Nanobody variants against a bacterial DUF1840 domain-containing protein

The starting design was a 123-residue nanobody (VHH) that sat against a bacterial DUF1840 domain-containing protein, using its three CDR loops and part of its framework.

Target sequence: MLLTFHTPAYADITMFGDVAQTLIERMGHMPTVPGAIAAEDVPEALERLRRSIEEDHLRSVPEPRPDAEDDEGRVSLANRALPLIQLLQAAADAQAYVMWDR

Starting design: ELQLVESGGGLVQAGGSLTVSCAASGFIVSIYDMGWSRQAPGKERELVAAITKKGITNYADTVKGRFTISRDNAKNTLYLQMNSLKPEDTAMYYCAALIPLDPDSPGDAELYWGQGTQVTVSG

The predicted pose of the binder on its target:
């Protein structure tokens, strides 16, 4: 299942639904589909997501590697979250709401 | 109960103007974030304009400078004024309101949609 995030301030971001719902929980919101966050709540959602991703990254990386290691099941959550973080930042800057649907 | 009813769609020539309206019932339009989206046949739905409860407006790049979102609190109605219309603006236009799921927990919301009004730009 795919989820798409929408805001008037940024291009749509589509990702796998399980990843999207995990990120919505990291924003501090219920991962209901569809769902939405009012413009005034977007800055805090962005901050919570950034903090959660940073904390998760620090706990999940047992040692540095010179060559990046990646597979479809082990791509870091930070990399998967980056497009959504960019969307949330644009929405926060523009004071726009964010919604997601299937 | 909540209801959003769009109207004002129609056929217009390229370069023309049109205003679509969204009459709201069950809530006051100024207390929630609202917006307009559009969907052309075979295309994904696109957010085109939004207005916050504080009156901050936002527009998609594809319509910026041509479209204006506004509210008339006396008529409890949301508007989208569309100028310099192009054939690619042809779509079903949907009004939406972002309604909190629980007044005691306003951070979680749902987007409530109208049925849409068709705008067709020929030329």

Residues are numbered sequentially along each chain, without an antibody numbering scheme. CDR3 lay along the target's H29–M30 loop and the strands carrying A36, Y97 and M99. CDR1 reached target A39, CDR2 met target P8, E40, A94 and Q95, and framework residue L47 rested against target H6, T7, P8 and Y97.

All structures and binding changes here were computed from predicted interfaces, and none was measured. Each trial was made on, and compared with, the best design up to that point, called the parent sequence. A swap was carried forward only where stated.

Trial 1. N58W replaced a CDR2 asparagine that lay against target P8 and hydrogen-bonded to the backbone of target A94. The variant scored far below the parent sequence and could not be placed reliably on the target. Tryptophan probably could not reproduce the small amide's hydrogen bond, and may have been too bulky for the space.

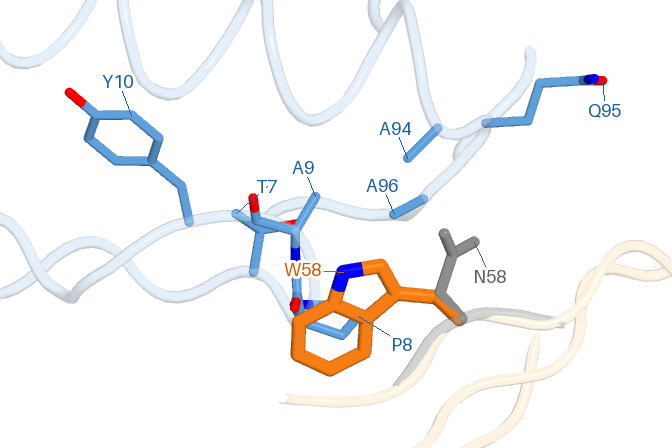
N58W laid onto the parent's pose near target P8, A94 and A96, with the old side chain gray, the new one orange and target residues blue. The close-ups each come from a single predicted structure, whose polar contacts are dashed; the discussion ignores those that don't recur across predictions.

Trial 2. G107S added a side chain to a CDR3 glycine whose backbone hydrogen-bonded to target H29. The result was expected to be a weaker binder. No dependable binding arrangement emerged, so the contacts offered no explanation. Serine may have shifted the loop's preferred shape without gaining anything in return.

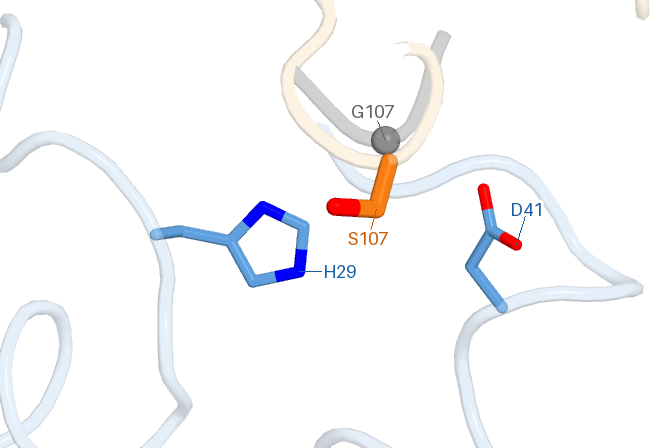
G107S beside target H29 and D41.

Trial 3. P106H changed the neighbouring CDR3 proline, which only grazed target D41. This design scored about level with the parent sequence. The histidine brushed target H29, and the backbone hydrogen bond from binder G107 to H29 disappeared. Neither side chain seemed to contribute much, and the lost bond had no evident net cost.

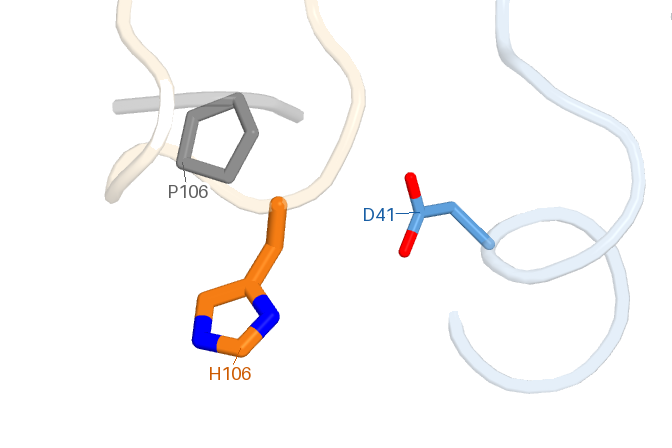
P106H near target D41, with the old binder laid onto the new pose.

Trial 4. T52Y put an aromatic ring in place of a CDR2 threonine in light contact with target A39 and Q95. The modelled interface deteriorated sharply, leaving the nanobody's position uncertain. Light contact need not mean spare room, and tyrosine was probably too large to fit between the target's helix and loop.

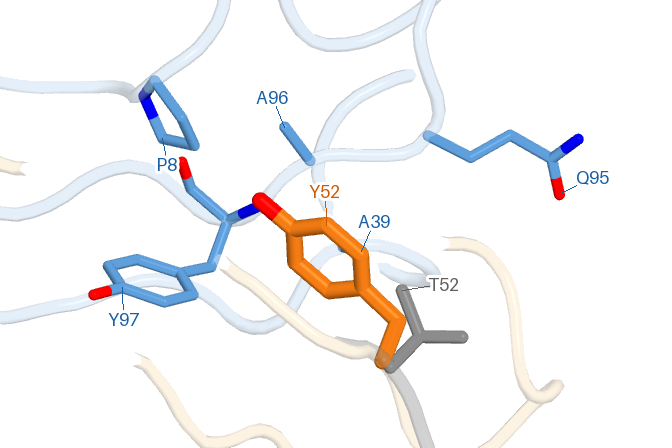
T52Y laid onto the parent's pose, among target A39, Q95, A96 and Y97.

Trial 5. E110F exchanged a CDR3 glutamate that just reached target A36 for phenylalanine. The variant scored below the parent sequence, and its placement was unreliable. So slight an original contact did not explain the decline, although a hydrophobic ring may have suited the loop less well than a charged, readily hydrated group.

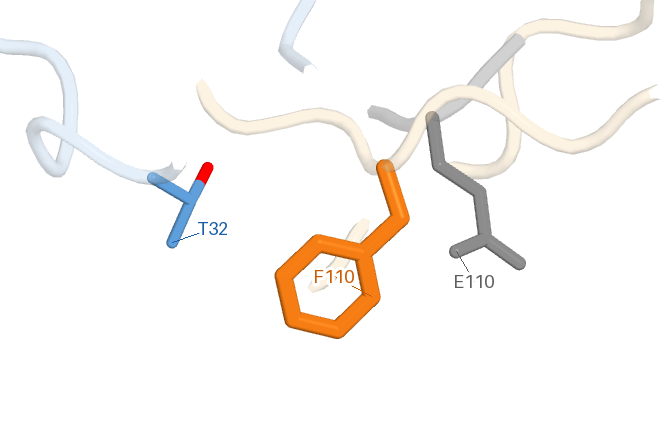
E110F shown with target T32.

Trial 6. D33V altered the CDR1 aspartate that hydrogen-bonded to the backbone of target A39. This was expected to be a much weaker binder, and no trustworthy complex was predicted. Aspartate is well suited to accepting hydrogen bonds from the free backbone NH groups at the start of a helix, where A39 sat. Valine cannot do this, which likely accounted for the loss.

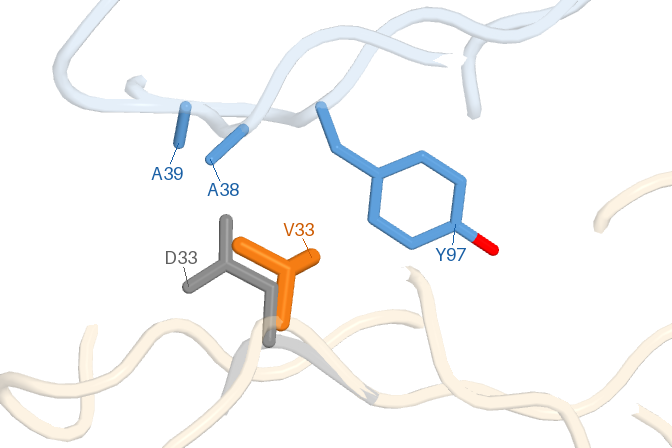
D33V laid onto the parent's pose, next to target A38, A39 and Y97.

Trial 7. L111P replaced a CDR3 leucine that rested on target Y97 and M99. The modelled interface improved greatly, and the variant became the parent sequence. Proline kept the contact with M99 and settled against target P34 and G35. Elsewhere, binder D33 gained contact with target Y97, and binder L101 with target T32. The compact ring may have fitted the surface by the target's glycine while holding CDR3 in a favourable shape.

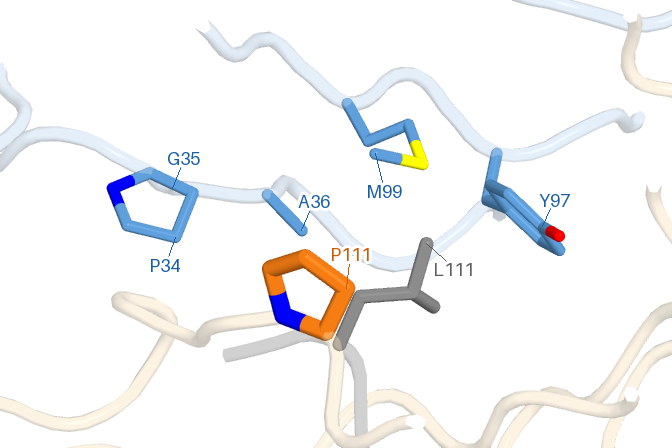
L111P with target P34, G35, Y97 and M99.

Trial 8. P111I put isoleucine at the same position, where proline lay against target P34, G35 and M99. It scored far below the parent sequence. Isoleucine touched target G35, A36 and M99 but missed P34, and binder L101 parted from target T32. Since leucine had also done much worse than proline, shape or backbone restraint appeared to matter more here than hydrophobic bulk.

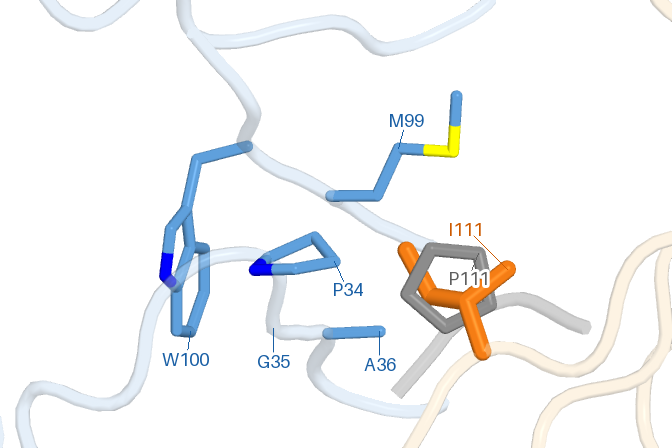
P111I with target P34, G35, A36 and M99.

Trial 9. G107H changed the CDR3 glycine, which in this parent made only glancing contact with target H29, A36, I37 and D41. The variant was expected to be a stronger binder and became the new parent sequence. H107 hydrogen-bonded through its backbone to target H29, and it both leaned on and hydrogen-bonded to target D41. Histidine probably had the reach to engage that acidic helix residue where serine did not, although serine had been tried on a different parent.

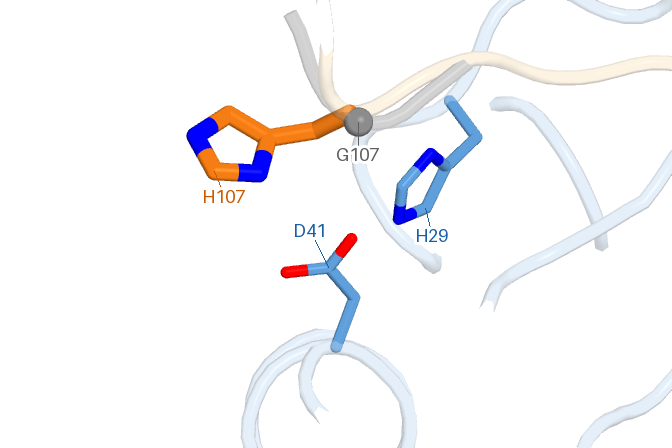
G107H beside target H29 and D41.

Trial 10. T52Q and P111W were made together. The CDR2 threonine had skimmed target A39 and Q95, while the CDR3 proline had sat on target P34, G35 and M99. The modelled interface deteriorated severely, with no convincing fit to the target. Losing the proline could have been enough, given the other residues tried there, but a longer side chain at binder position 52 may also have contributed.

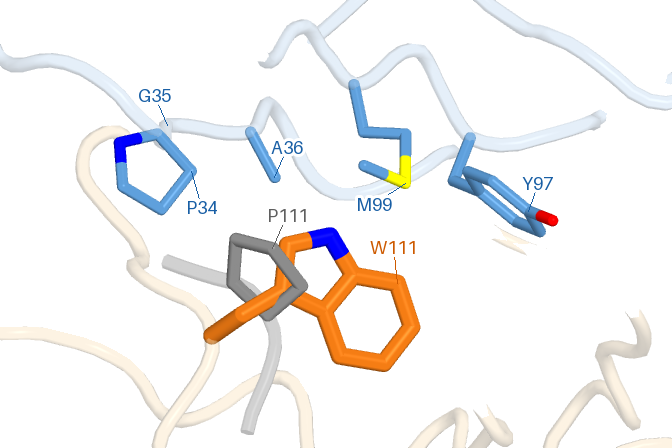
P111W near target P34, G35, Y97 and M99.

Trial 11. P111N, on its own, set a small polar side chain where proline met target P34, G35 and M99. The design scored far below the parent sequence, and its contacts could not be assigned with confidence. Modest size was apparently insufficient, since asparagine offered neither the nonpolar ring nor the restrained backbone of proline.

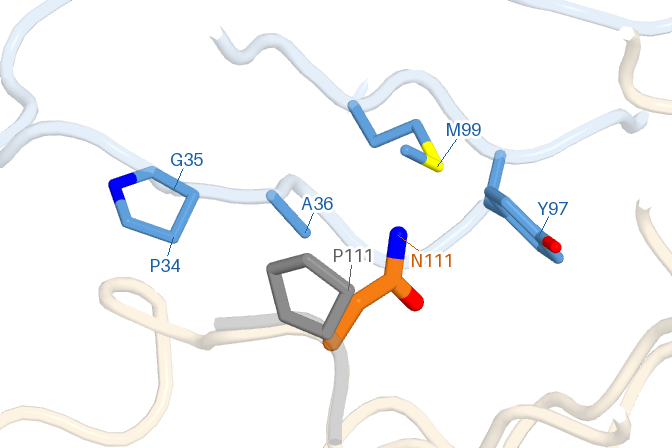
P111N near target P34, G35, A36 and M99.

Trial 12. G35Y and L98F introduced aromatic rings into CDR1 and CDR3. The binder's G35 had lain at the edge of contact with target Y97, and its L98 had pressed against target A36 and Y97. A much weaker binder was expected from the pair, and no reliable complex was obtained. Both positions faced the same target tyrosine, so crowding was a plausible cause, but neither swap was tested alone.

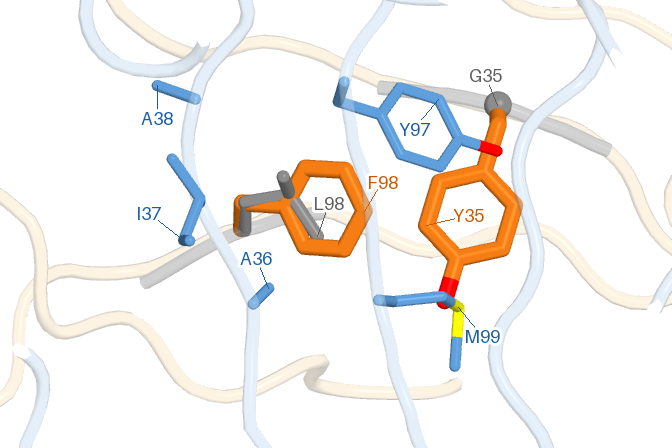
Binder swaps L98F and G35Y with target A36, A38 and Y97.

Trial 13. Y59F removed the hydroxyl from a CDR2 tyrosine that lightly touched target P8. The modelled interface was essentially unchanged, and the parent sequence kept its tyrosine. Phenylalanine made the same marginal contact, suggesting that the hydroxyl did little for the interaction.

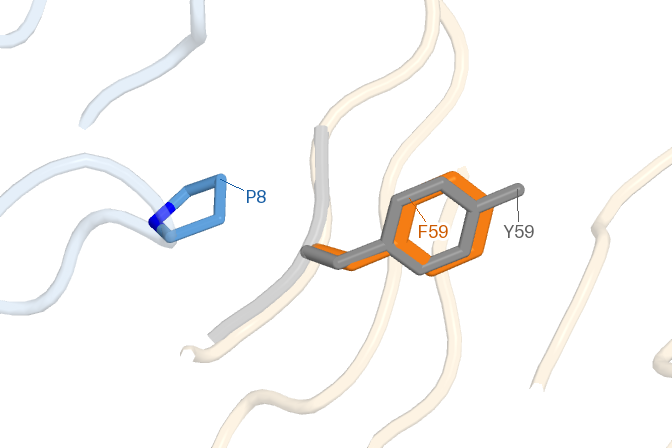
Y59F next to target P8.

Trial 14. D108I replaced a CDR3 aspartate that nestled against target H29 and M30, hydrogen-bonding to H29 and to the backbone of M30. The variant scored below the parent sequence. Isoleucine still touched both residues but made neither bond. Binder A109 gained a backbone hydrogen bond to target H29 as binder H107 lost its own, and binder D33 and L101 lost their contacts with target Y97 and T32, respectively. The aspartate's polar contacts probably helped to position the loop in a way that packing alone could not.

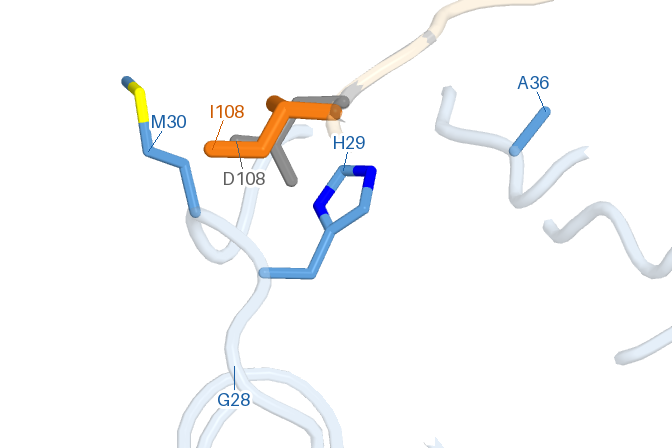
D108I with target H29, M30 and A36.

Trial 15. P111I was tried on the parent that now carried H107, again replacing the proline that met target P34, G35 and M99. The modelled interface deteriorated markedly. Isoleucine contacted target A36 and M99, away from P34 and G35. Binder L98 picked up target A38, but binder D33 lost its contact with target Y97 and binder L101 its contact with target T32. The preference for proline thus held in both backgrounds, possibly because it also organised nearby contacts.

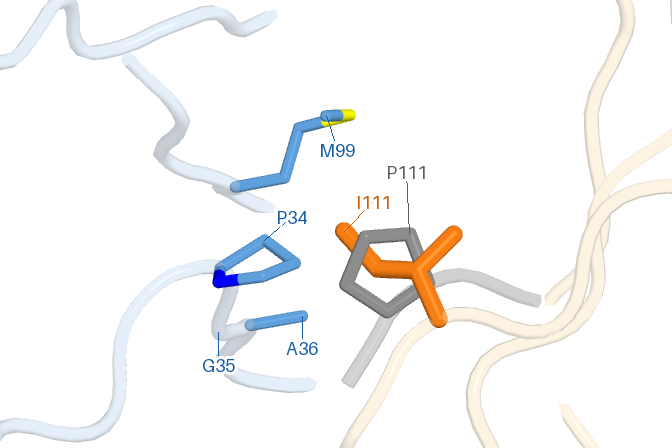
P111I among target P34, G35, A36 and M99.

Trial 16. S105H and A109Y were combined in CDR3. The serine had no lasting contact with the target, whereas the alanine lay against target A36 and shared a backbone-to-backbone hydrogen bond with it. The pair scored above the parent sequence, and both swaps were carried forward. Y109 preserved that bond and extended its packing to target A38, while H105 and binder L101 both came to rest on target M30. The larger side chains probably helped by covering more of the target, though their separate contributions were unknown.

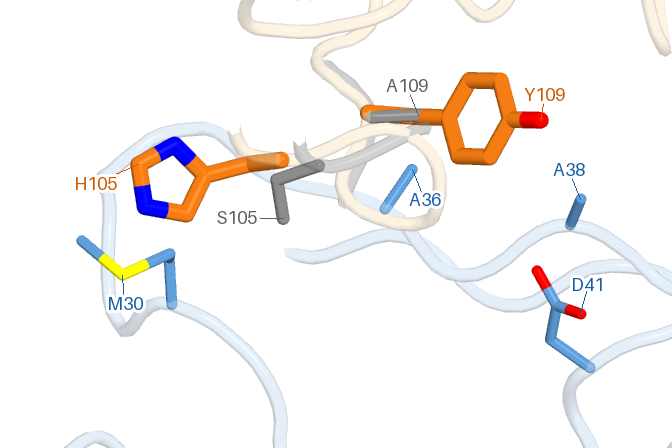
A109Y and S105H with target M30, A36, A38 and D41.

Trial 17. D102S removed the charge from a CDR3 position that had no persistent contact with the target. The variant was expected to bind about as well as the parent sequence and was not carried forward. Serine also stayed clear of the target, consistent with a position outside the interface.

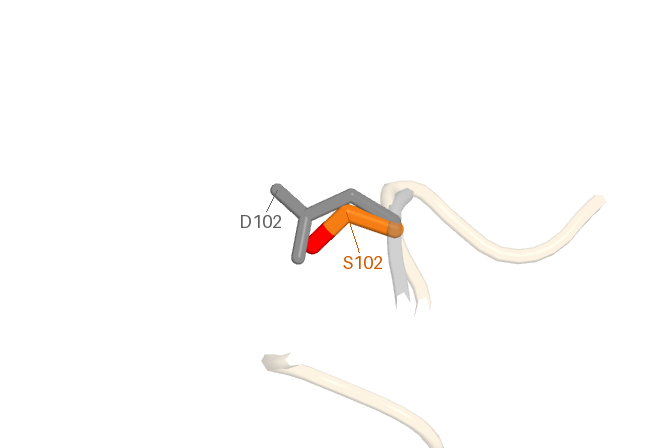
D102S, with no target residue close enough to be drawn.

The best design overall came from trial 16 and carried S105H, G107H, A109Y and L111P. It scored far above the starting design, and its interface was predicted with confidence.

Final design: ELQLVESGGGLVQAGGSLTVSCAASGFIVSIYDMGWSRQAPGKERELVAAITKKGITNYADTVKGRFTISRDNAKNTLYLQMNSLKPEDTAMYYCAALIPLDPDHPHDYEPYWGQGTQVTVSG

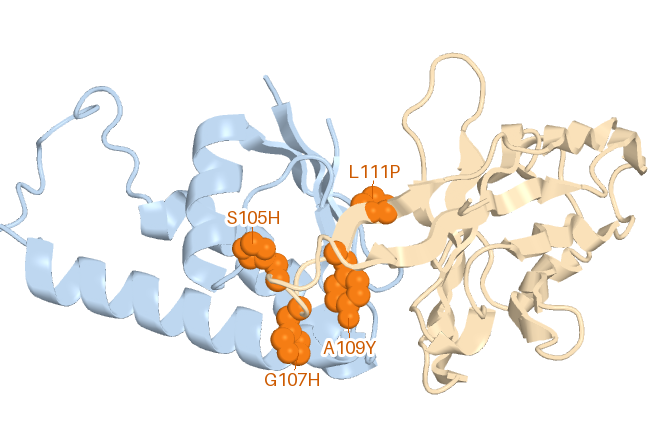
The whole final complex, with the target pale blue, the binder pale orange and the side chains that differ from the start shown as orange spheres.

Against this target, the predictions favoured a CDR3 fitted closely to the surface from target H29 to D41. The clearest preference was for proline at binder position 111, against target P34, G35 and M99, where leucine, isoleucine and asparagine all did far worse. Also favoured were histidine at binder position 107, hydrogen-bonding to target D41, and aspartate at 108, hydrogen-bonding to the target's H29–M30 loop. Binder H105 and Y109 were favoured as a pair, adding contact with target M30 and A38 while keeping the backbone bond to target A36.

Outside CDR3, the predictions favoured short polar side chains that bonded to the target's backbone: binder D33 to target A39, and binder N58 to target A94. The final interface also included the salt bridge from binder K53 to target E40 and nonpolar packing by binder L47, A50, I56, L101 and W113, none of which was varied. The swaps to avoid, on these predictions, were hydrophobic replacements for binder D33, N58, D108 or E110, serine at 107, tyrosine at 52, and aromatic rings at 35 and 98 together. The swaps tried at binder positions 59, 102 and 106 made little predicted difference.